Interviewer: The target is the U8 snoRNA-decapping enzyme from Bagridae: MSREEALSRLDHKHACHILLYADSNAKLFGKIPIKHIVLMQMRFDGLLGFPGGLVKPSEESLEAGLSRELQEEMGTSVSVTLNDYVSSHLAQSPPRLILHFYCKKITEAELLEIERAAVSTAVDHGFEVLGLTRVPLYTLRNGGGLPWFLSHSFISNSRAQLLEALRRLELVSPRNLEEAVKKAEEMRHTVKSDPSH

The starting design is a 76-residue minibinder: SEERERLLNIAKNLYLKFLSRYALGFLPFEEDSEAFDEFFKLVLEKPELVVKNQKKILKIYDEKGIKEVVKFLKSK

In silico complex, binder last:
Amino acid sequence: MSREEALSRLDHKHACHILLYADSNAKLFGKIPIKHIVLMQMRFDGLLGFPGGLVKPSEESLEAGLSRELQEEMGTSVSVTLNDYVSSHLAQSPPRLILHFYCKKITEAELLEIERAAVSTAVDHGFEVLGLTRVPLYTLRNGGGLPWFLSHSFISNSRAQLLEALRRLELVSPRNLEEAVKKAEEMRHTVKSDPSH
Amino acid sequence: SEERERLLNIAKNLYLKFLSRYALGFLPFEEDSEAFDEFFKLVLEKPELVVKNQKKILKIYDEKGIKEVVKFLKSK
């Protein structure tokens, strides 16, 4: 749906979420180039999603509301602008919810500071296993990496949003992304339809 | 089961957080890809054990590194 159509829906709730990413020259284990860092978060219910929250367009712009949510959640002053806007979609569940998606490139230093702040807060509250996580754009021999990550459960349309962003931003080659999606589907079939036992 | 799937997802996220802490460079210990592979296997095979001990292994990881996390979990 268009942005204008979405904003005309006064009888709907609005949520805004953002993919924050940075370029990085870091190598995992001194060998595996990371290339880019992409942030998501593990929710209390064990589902993966993007940072963000509810915004009331009658009270503030979508971008101002998302920036406020990021400040509240992560202690960051990242300013989201209209240039960061990607798409708007109706949520399948719950009804009368419109999801607005944003992507913003930040510096590696800014991203690391966001992560450090989140780690410090999590240690104080004992929820370190939840909250910010990096999307592994690499593949590991042990079966870890992007295919395994894509086999997780995601809230709402956040998996589709991630895949669209990875393609649009060219953070993963089209071939590698297609292979990861295929492997993830095989992993989900095995787990969910396990005839074991 | 839904509960086992939830526990597995949480344990998987702990593995990713350990890798992220490694990339932040604040760990005082040498990297050991073999020990990370062993931890990954424990996540897949015994996600309940990993989640049950999450606070303890987070502390061990920050103080002693991934090898001691694996050693601790295998002792259970």

How does it sit?

Designer: Its first helix runs across the target's H152, W148, V129 and R134. The second meets the target's F29 and the loop from N142 to G144, and the third reaches the target's E128. Every structure and outcome here is computed rather than measured.

Interviewer: The first trial makes N9Q and N13P in the first helix, where N9 touches the target's H152 and N13 the target's M42. Is complex formation favoured or disfavoured?

Designer: Disfavoured, in the prediction, so the start remains the running best. The variant has no reliable placement. Proline lacks a backbone amide hydrogen and may disrupt the helix, though the effects of the replacements cannot be separated.

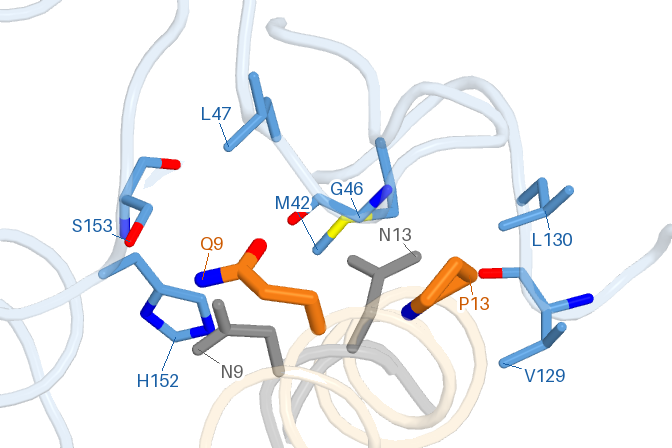
N9Q and N13P, laid onto the earlier pose near the target's M42 and H152, with old side chains gray, new ones orange and target residues blue. Throughout, dashed lines are the polar contacts of just the one model drawn; the text counts only contacts that most of the models share.

Interviewer: Further along that helix, L19 rests on the target's L28, and A23 grazes the target's R134. What's the verdict on L19F with A23G?

Designer: Unfavourable, with weaker predicted binding and an uncertain pose. Phenylalanine may crowd the leucine's space, or flexible glycine may loosen the helix.

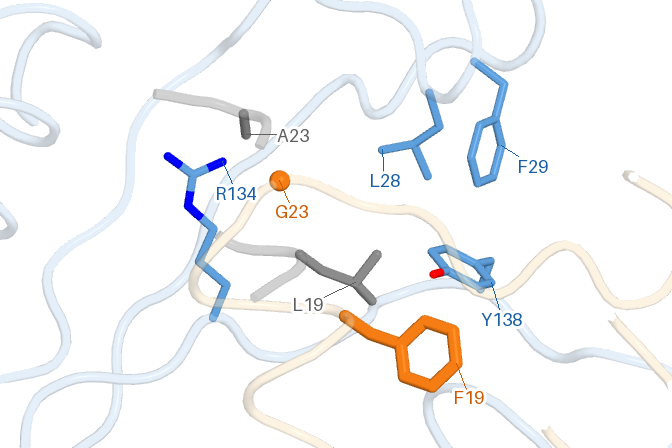
L19F and A23G beside the target's L28 and R134.

Interviewer: Near the end of the same helix, L24 brushes the target's L112, E115 and R134. Is the L24W variant a stronger binder?

Designer: Yes, it is predicted to be far stronger and becomes the running best. The tryptophan holds no steady contact, but the pose shifts and the binder's L27 settles against the target's A26, K27 and L28. The benefit may therefore come from repositioning.

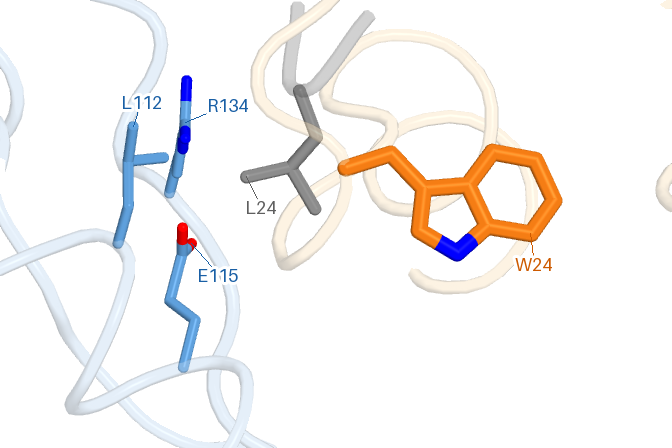
L24W near the target's L112, E115 and R134.

Interviewer: In the second helix, S33 touches the target's F29. I claim the S33E variant and the running best bind about equally. True or false?

Designer: False; the variant is predicted to bind far worse. The glutamate touches the target's F29 and L140, forms a salt bridge with its R141 and hydrogen-bonds to that residue's backbone. But the pose shifts, and the binder's N13 and K17 lose hydrogen bonds to the target's T133 and L132. Those losses may outweigh the local gain.

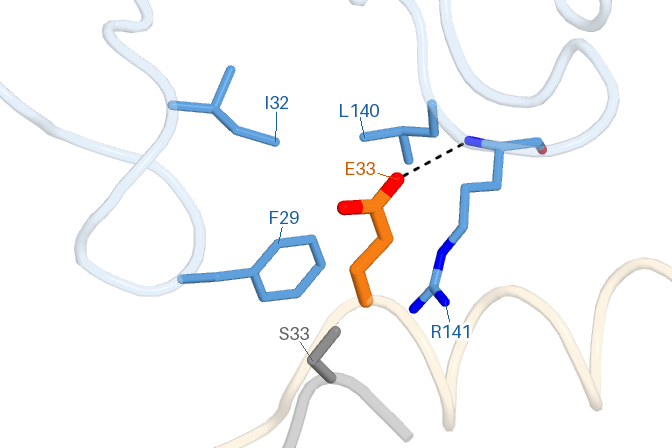
S33E beside the target's F29, L140 and R141.

Interviewer: The first helix's L16 lies against the target's P136 and F149, and the second helix's F36 against the target's F29. Does L16I with F36L leave binding intact?

Designer: No, it severely impairs predicted binding, and no dependable pose emerges. Both replacements stay hydrophobic, so shape may matter: isoleucine branches close to the backbone, and leucine offers no aromatic face.

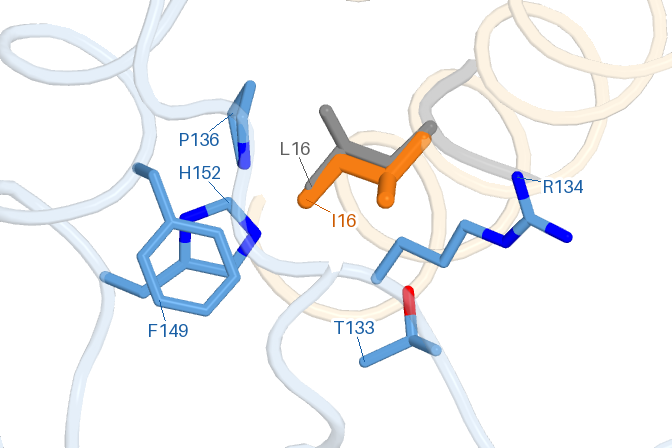
L16I, laid onto the earlier pose near the target's P136 and F149.

Interviewer: Next come L8F, N9S and L16E in the first helix. On the target, L8 grazes V191, N9 meets H152, and L16 covers P136 and F149. Is complex formation favoured or disfavoured?

Designer: Strongly disfavoured in the model, with no trustworthy placement. Burying a charge against a nonpolar patch is a plausible cause, though the other replacements may contribute.

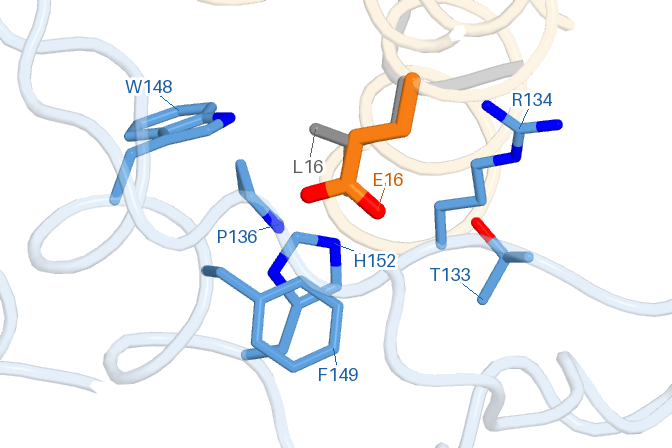
L16E, laid onto the earlier pose near the target's P136, W148 and F149.

Interviewer: The binder's W24 has no stable partner, and its S33 touches the target's F29. What's the verdict on W24A with S33E?

Designer: Favourable: predicted binding improves, and both are carried forward. A24 skims the target's L112, E115 and R134, while E33 hydrogen-bonds to the backbone of the target's R141. The pose shifts, bringing the binder's L16 onto the target's M42 and L48. Since S33E alone fares badly, its value evidently depends on position 24. Perhaps small alanine lets both helices settle together.

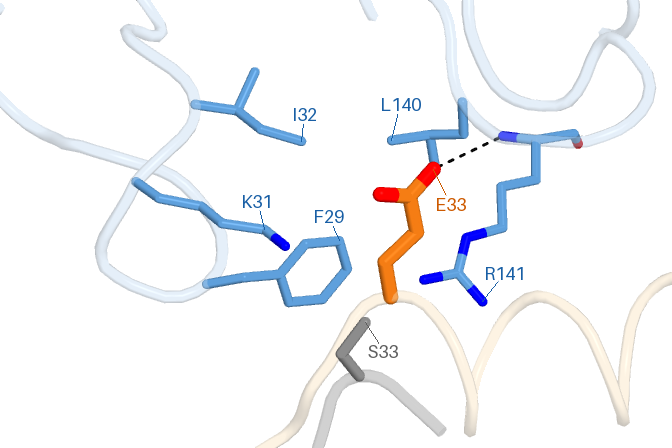
S33E near the target's F29, K31 and R141.

Interviewer: At the binder's tip, S1 makes no lasting target contact. Is the S1Y variant a stronger binder?

Designer: No, it is predicted to be weaker. Tyrosine finds no steady partner either, so the contacts don't explain this.

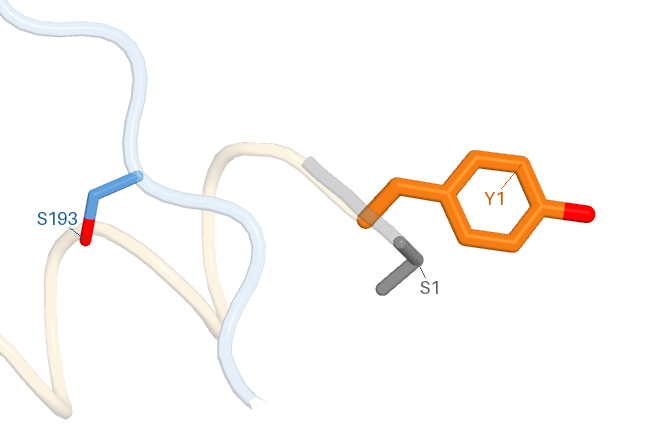
S1Y with the target's S193.

Interviewer: The first helix's K12 lies against the target's W148 and H152 and hydrogen-bonds to its S151 backbone. D32, in a binder loop, brushes the target's F29. I claim K12H with D32Y binds about as well as the running best. True or false?

Designer: False; predicted binding is far worse. Histidine keeps both ring contacts and hydrogen-bonds to the target's H152 instead, while tyrosine only grazes the target's F29. The pose shifts, and the binder's Y15 and L16 lose packing. Lysine's reach may help seat this helix, though neither replacement is isolated.

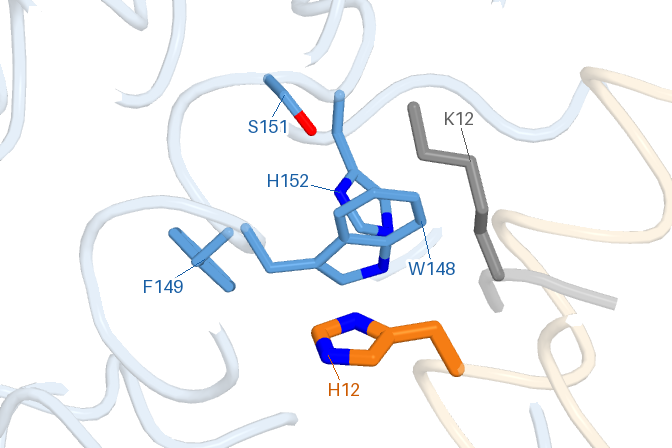
K12H beside the target's W148, S151 and H152.

Interviewer: Now take I10R, F26L and L44E. I10, in the first helix, has no steady contact. F26, in the following loop, touches the target's E115, R116 and V119, and L44, in the second helix, touches the target's W148. Do these replacements leave binding intact?

Designer: Yes, and they improve it in the prediction, giving a new running best. R10 rests on the target's F127 and forms a salt bridge with its E128. L26 keeps the target's E115 and R116, and E44 hydrogen-bonds to the target's W148. The new charge pair is an appealing explanation, but the credit belongs to the set.

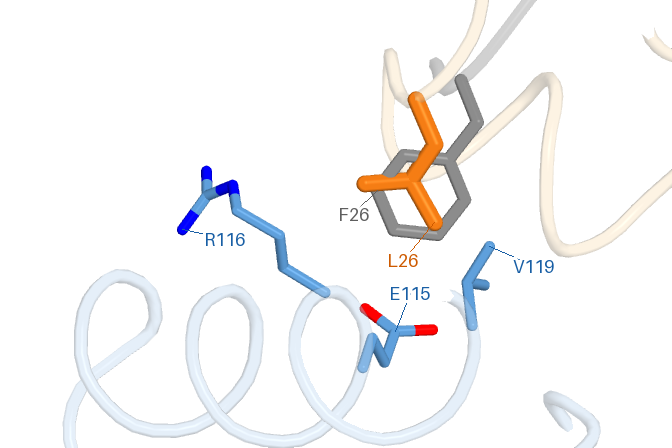
F26L beside the target's E115, R116 and V119.

Interviewer: E44D shortens the binder side chain that hydrogen-bonds to the target's W148. Is complex formation favoured or disfavoured?

Designer: Neither; predicted formation is about the same, and E44 stays. Aspartate loses steady contact with the target, which suggests that this hydrogen bond contributes little.

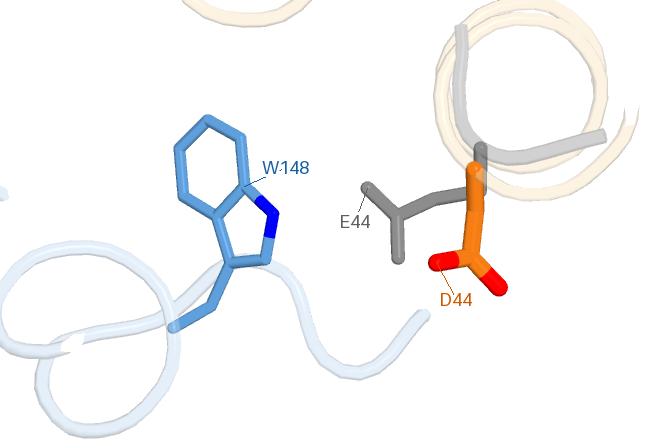
E44D near the target's W148.

Interviewer: In the second helix, E33 forms salt bridges with the target's K31 and R141, while D37 pairs with the target's R141 and hydrogen-bonds to its N142. What's the verdict on E33Y with D37Q?

Designer: Unfavourable, with much weaker predicted binding. Tyrosine lies against the target's F29 and I32, and glutamine keeps the bond to its N142, but the salt bridges vanish. So does the one between the binder's R10 and the target's E128. The basic patch around the target's R141 probably prefers acidic partners.

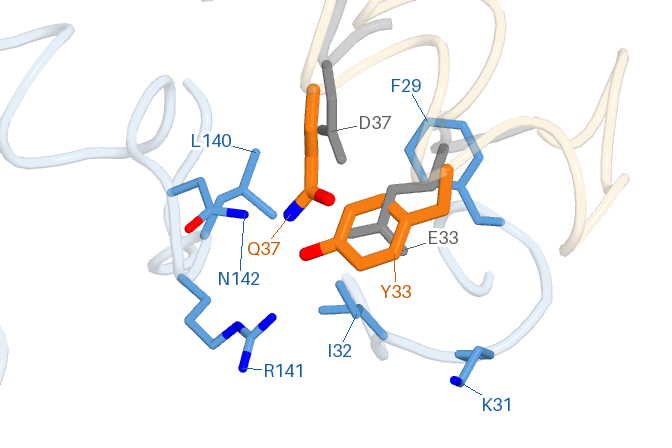
E33Y and D37Q beside the target's K31, R141 and N142.

Interviewer: Consider Y22F, F40P and Q54M, one in each helix. Y22 touches the target's L28 and F29, F40 covers the target's N142 to G144 and W148, and Q54 hydrogen-bonds to the target's F127 backbone. Is this variant a stronger binder?

Designer: No, it is predicted to be far weaker. F22 keeps its neighbours, but P40 retains only the target's W148, and M54 touches the target's F127 without the hydrogen bond. Proline may both distort the helix and leave the target loop uncovered, though its share is uncertain.

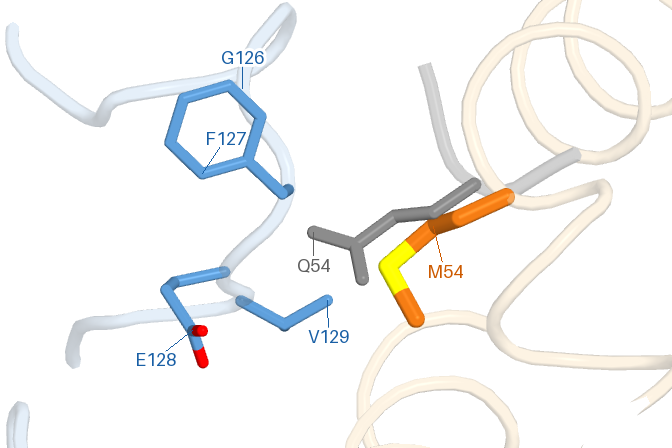
Q54M near the target's G126, F127 and E128.

Interviewer: Q54R alone changes that same partner of the target's F127 backbone. I claim this variant and the running best bind about equally. True or false?

Designer: False; the variant is expected to bind worse. Arginine finds no stable contact, and the binder's R10 loses its salt bridge to the target's E128. A longer, positively charged side chain may disturb that pairing.

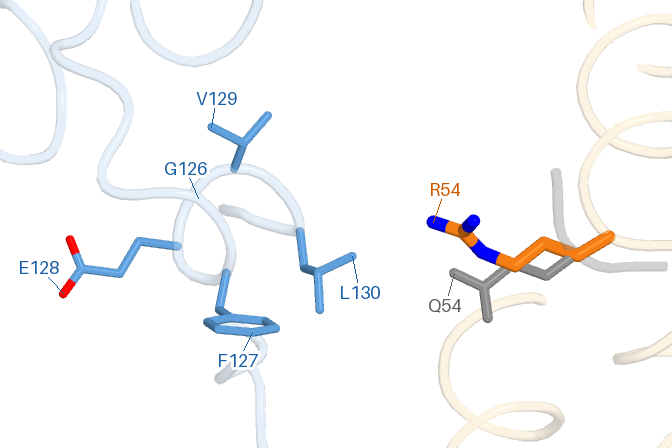
Q54R near the target's F127, E128 and V129.

Interviewer: In the first helix, L19 touches the target's L28, and A24 skims the target's L112, E115 and R134. In the third, K55 grazes the target's G126. Do L19V, A24Q and K55Y leave binding intact?

Designer: No, they greatly impair predicted binding. Q24 hydrogen-bonds to the target's E115, and Y55 to the target backbone at G126 and F127. However, V19 leaves the target's L28, and the binder's Q54 loses its backbone partner. The new hydrogen bonds may not repay those losses or the cost of displacing water.

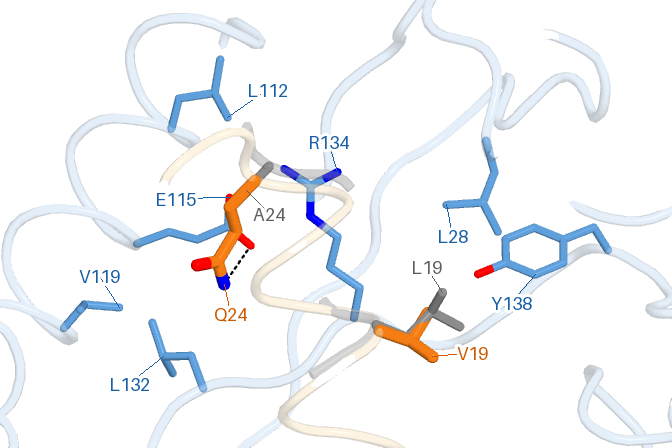
A24Q and L19V near the target's L28, E115 and Y138.

Interviewer: The binder's R10 engages the target's F127 and E128, and the binder's F40 covers the target's N142 to G144 and W148. Is complex formation favoured or disfavoured by R10K with F40K?

Designer: Heavily disfavoured in the prediction, with the pose unresolved. R10K preserves the charge, whereas F40K swaps a flat nonpolar ring for a charged chain, so I suspect the latter more.

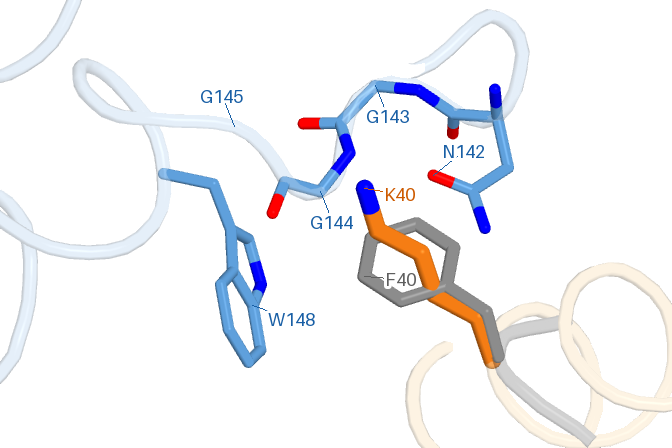
F40K, laid onto the earlier pose near the target's N142, G144 and W148.

Interviewer: What's the verdict on Y22L, A24L and F40L together? Y22 touches the target's L28 and F29, A24 lightly meets the patch around the target's E115, and F40 spans the target's N142 to G144 and W148.

Designer: Unfavourable, with far weaker modelled binding. L22 keeps its partners and L24 presses against the target's E115, but L40 reaches only the target's W148. Losing the loop contact, as with proline, may be costly, and bulk at position 24 could add to that.

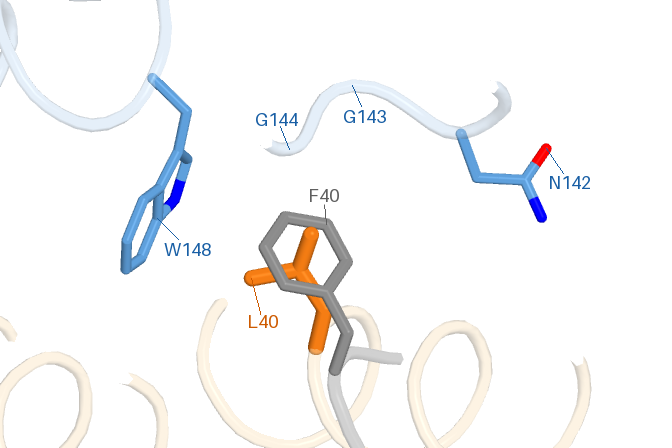
F40L beside the target's N142, G143, G144 and W148.

Interviewer: The binder's L16 now sits against the target's W148, F149 and H152. Is the L16F variant a stronger binder?

Designer: No, it is predicted to bind about as well, so leucine stays. The ring adds contact with the target's P136, while the binder's Y15 and S20 lose hydrogen bonds to the target's N142 and T133. Gains and losses may cancel.

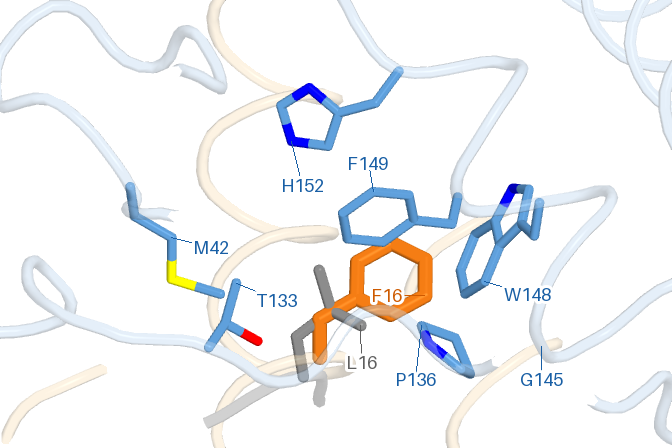
L16F among the target's P136, W148, F149 and H152.

Interviewer: Which design is best overall?

Designer: The one carrying I10R, L24A, F26L, S33E and L44E relative to the start. Its predicted binding is far better, and its interface is modelled with confidence.

Its sequence is: SEERERLLNRAKNLYLKFLSRYAAGLLPFEEDEEAFDEFFKLVEEKPELVVKNQKKILKIYDEKGIKEVVKFLKSK

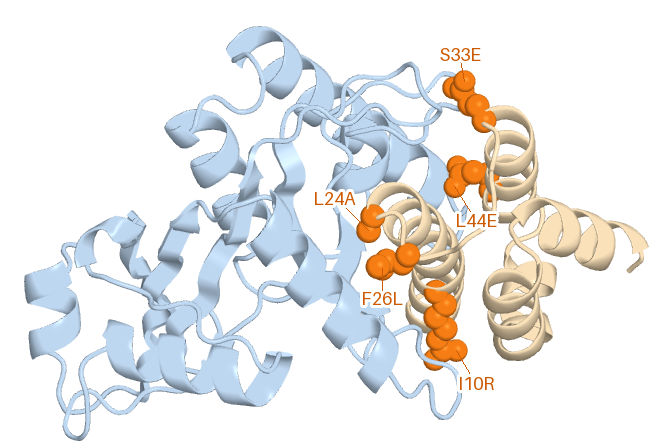
The whole final complex, with the target pale blue, the binder pale orange and side chains that differ from the start as orange spheres.

Interviewer: What does this target want from a binder?

Designer: The predictions favour a well-seated first helix, with leucine or phenylalanine at 16 against the target's W148 and F149. Around it, they favour lysine at 12, leucine at 19 on the target's L28, and arginine at 10 opposite the target's E128.

In the second helix, they favour acids at 33 and 37 facing the target's R141, with small alanine at 24 accompanying E33. They also favour phenylalanine at 36 on the target's F29 and at 40 across the target's glycine-rich loop. Glutamine at 54 suits the target's F127 backbone, while position 44 accepts either acid.

They discourage proline in the contact helices, charge at 16 or 40, and smaller side chains at 19 or 40, although much of that rests on combined replacements. A new contact seems worth having only when the rest of the interface stays well seated.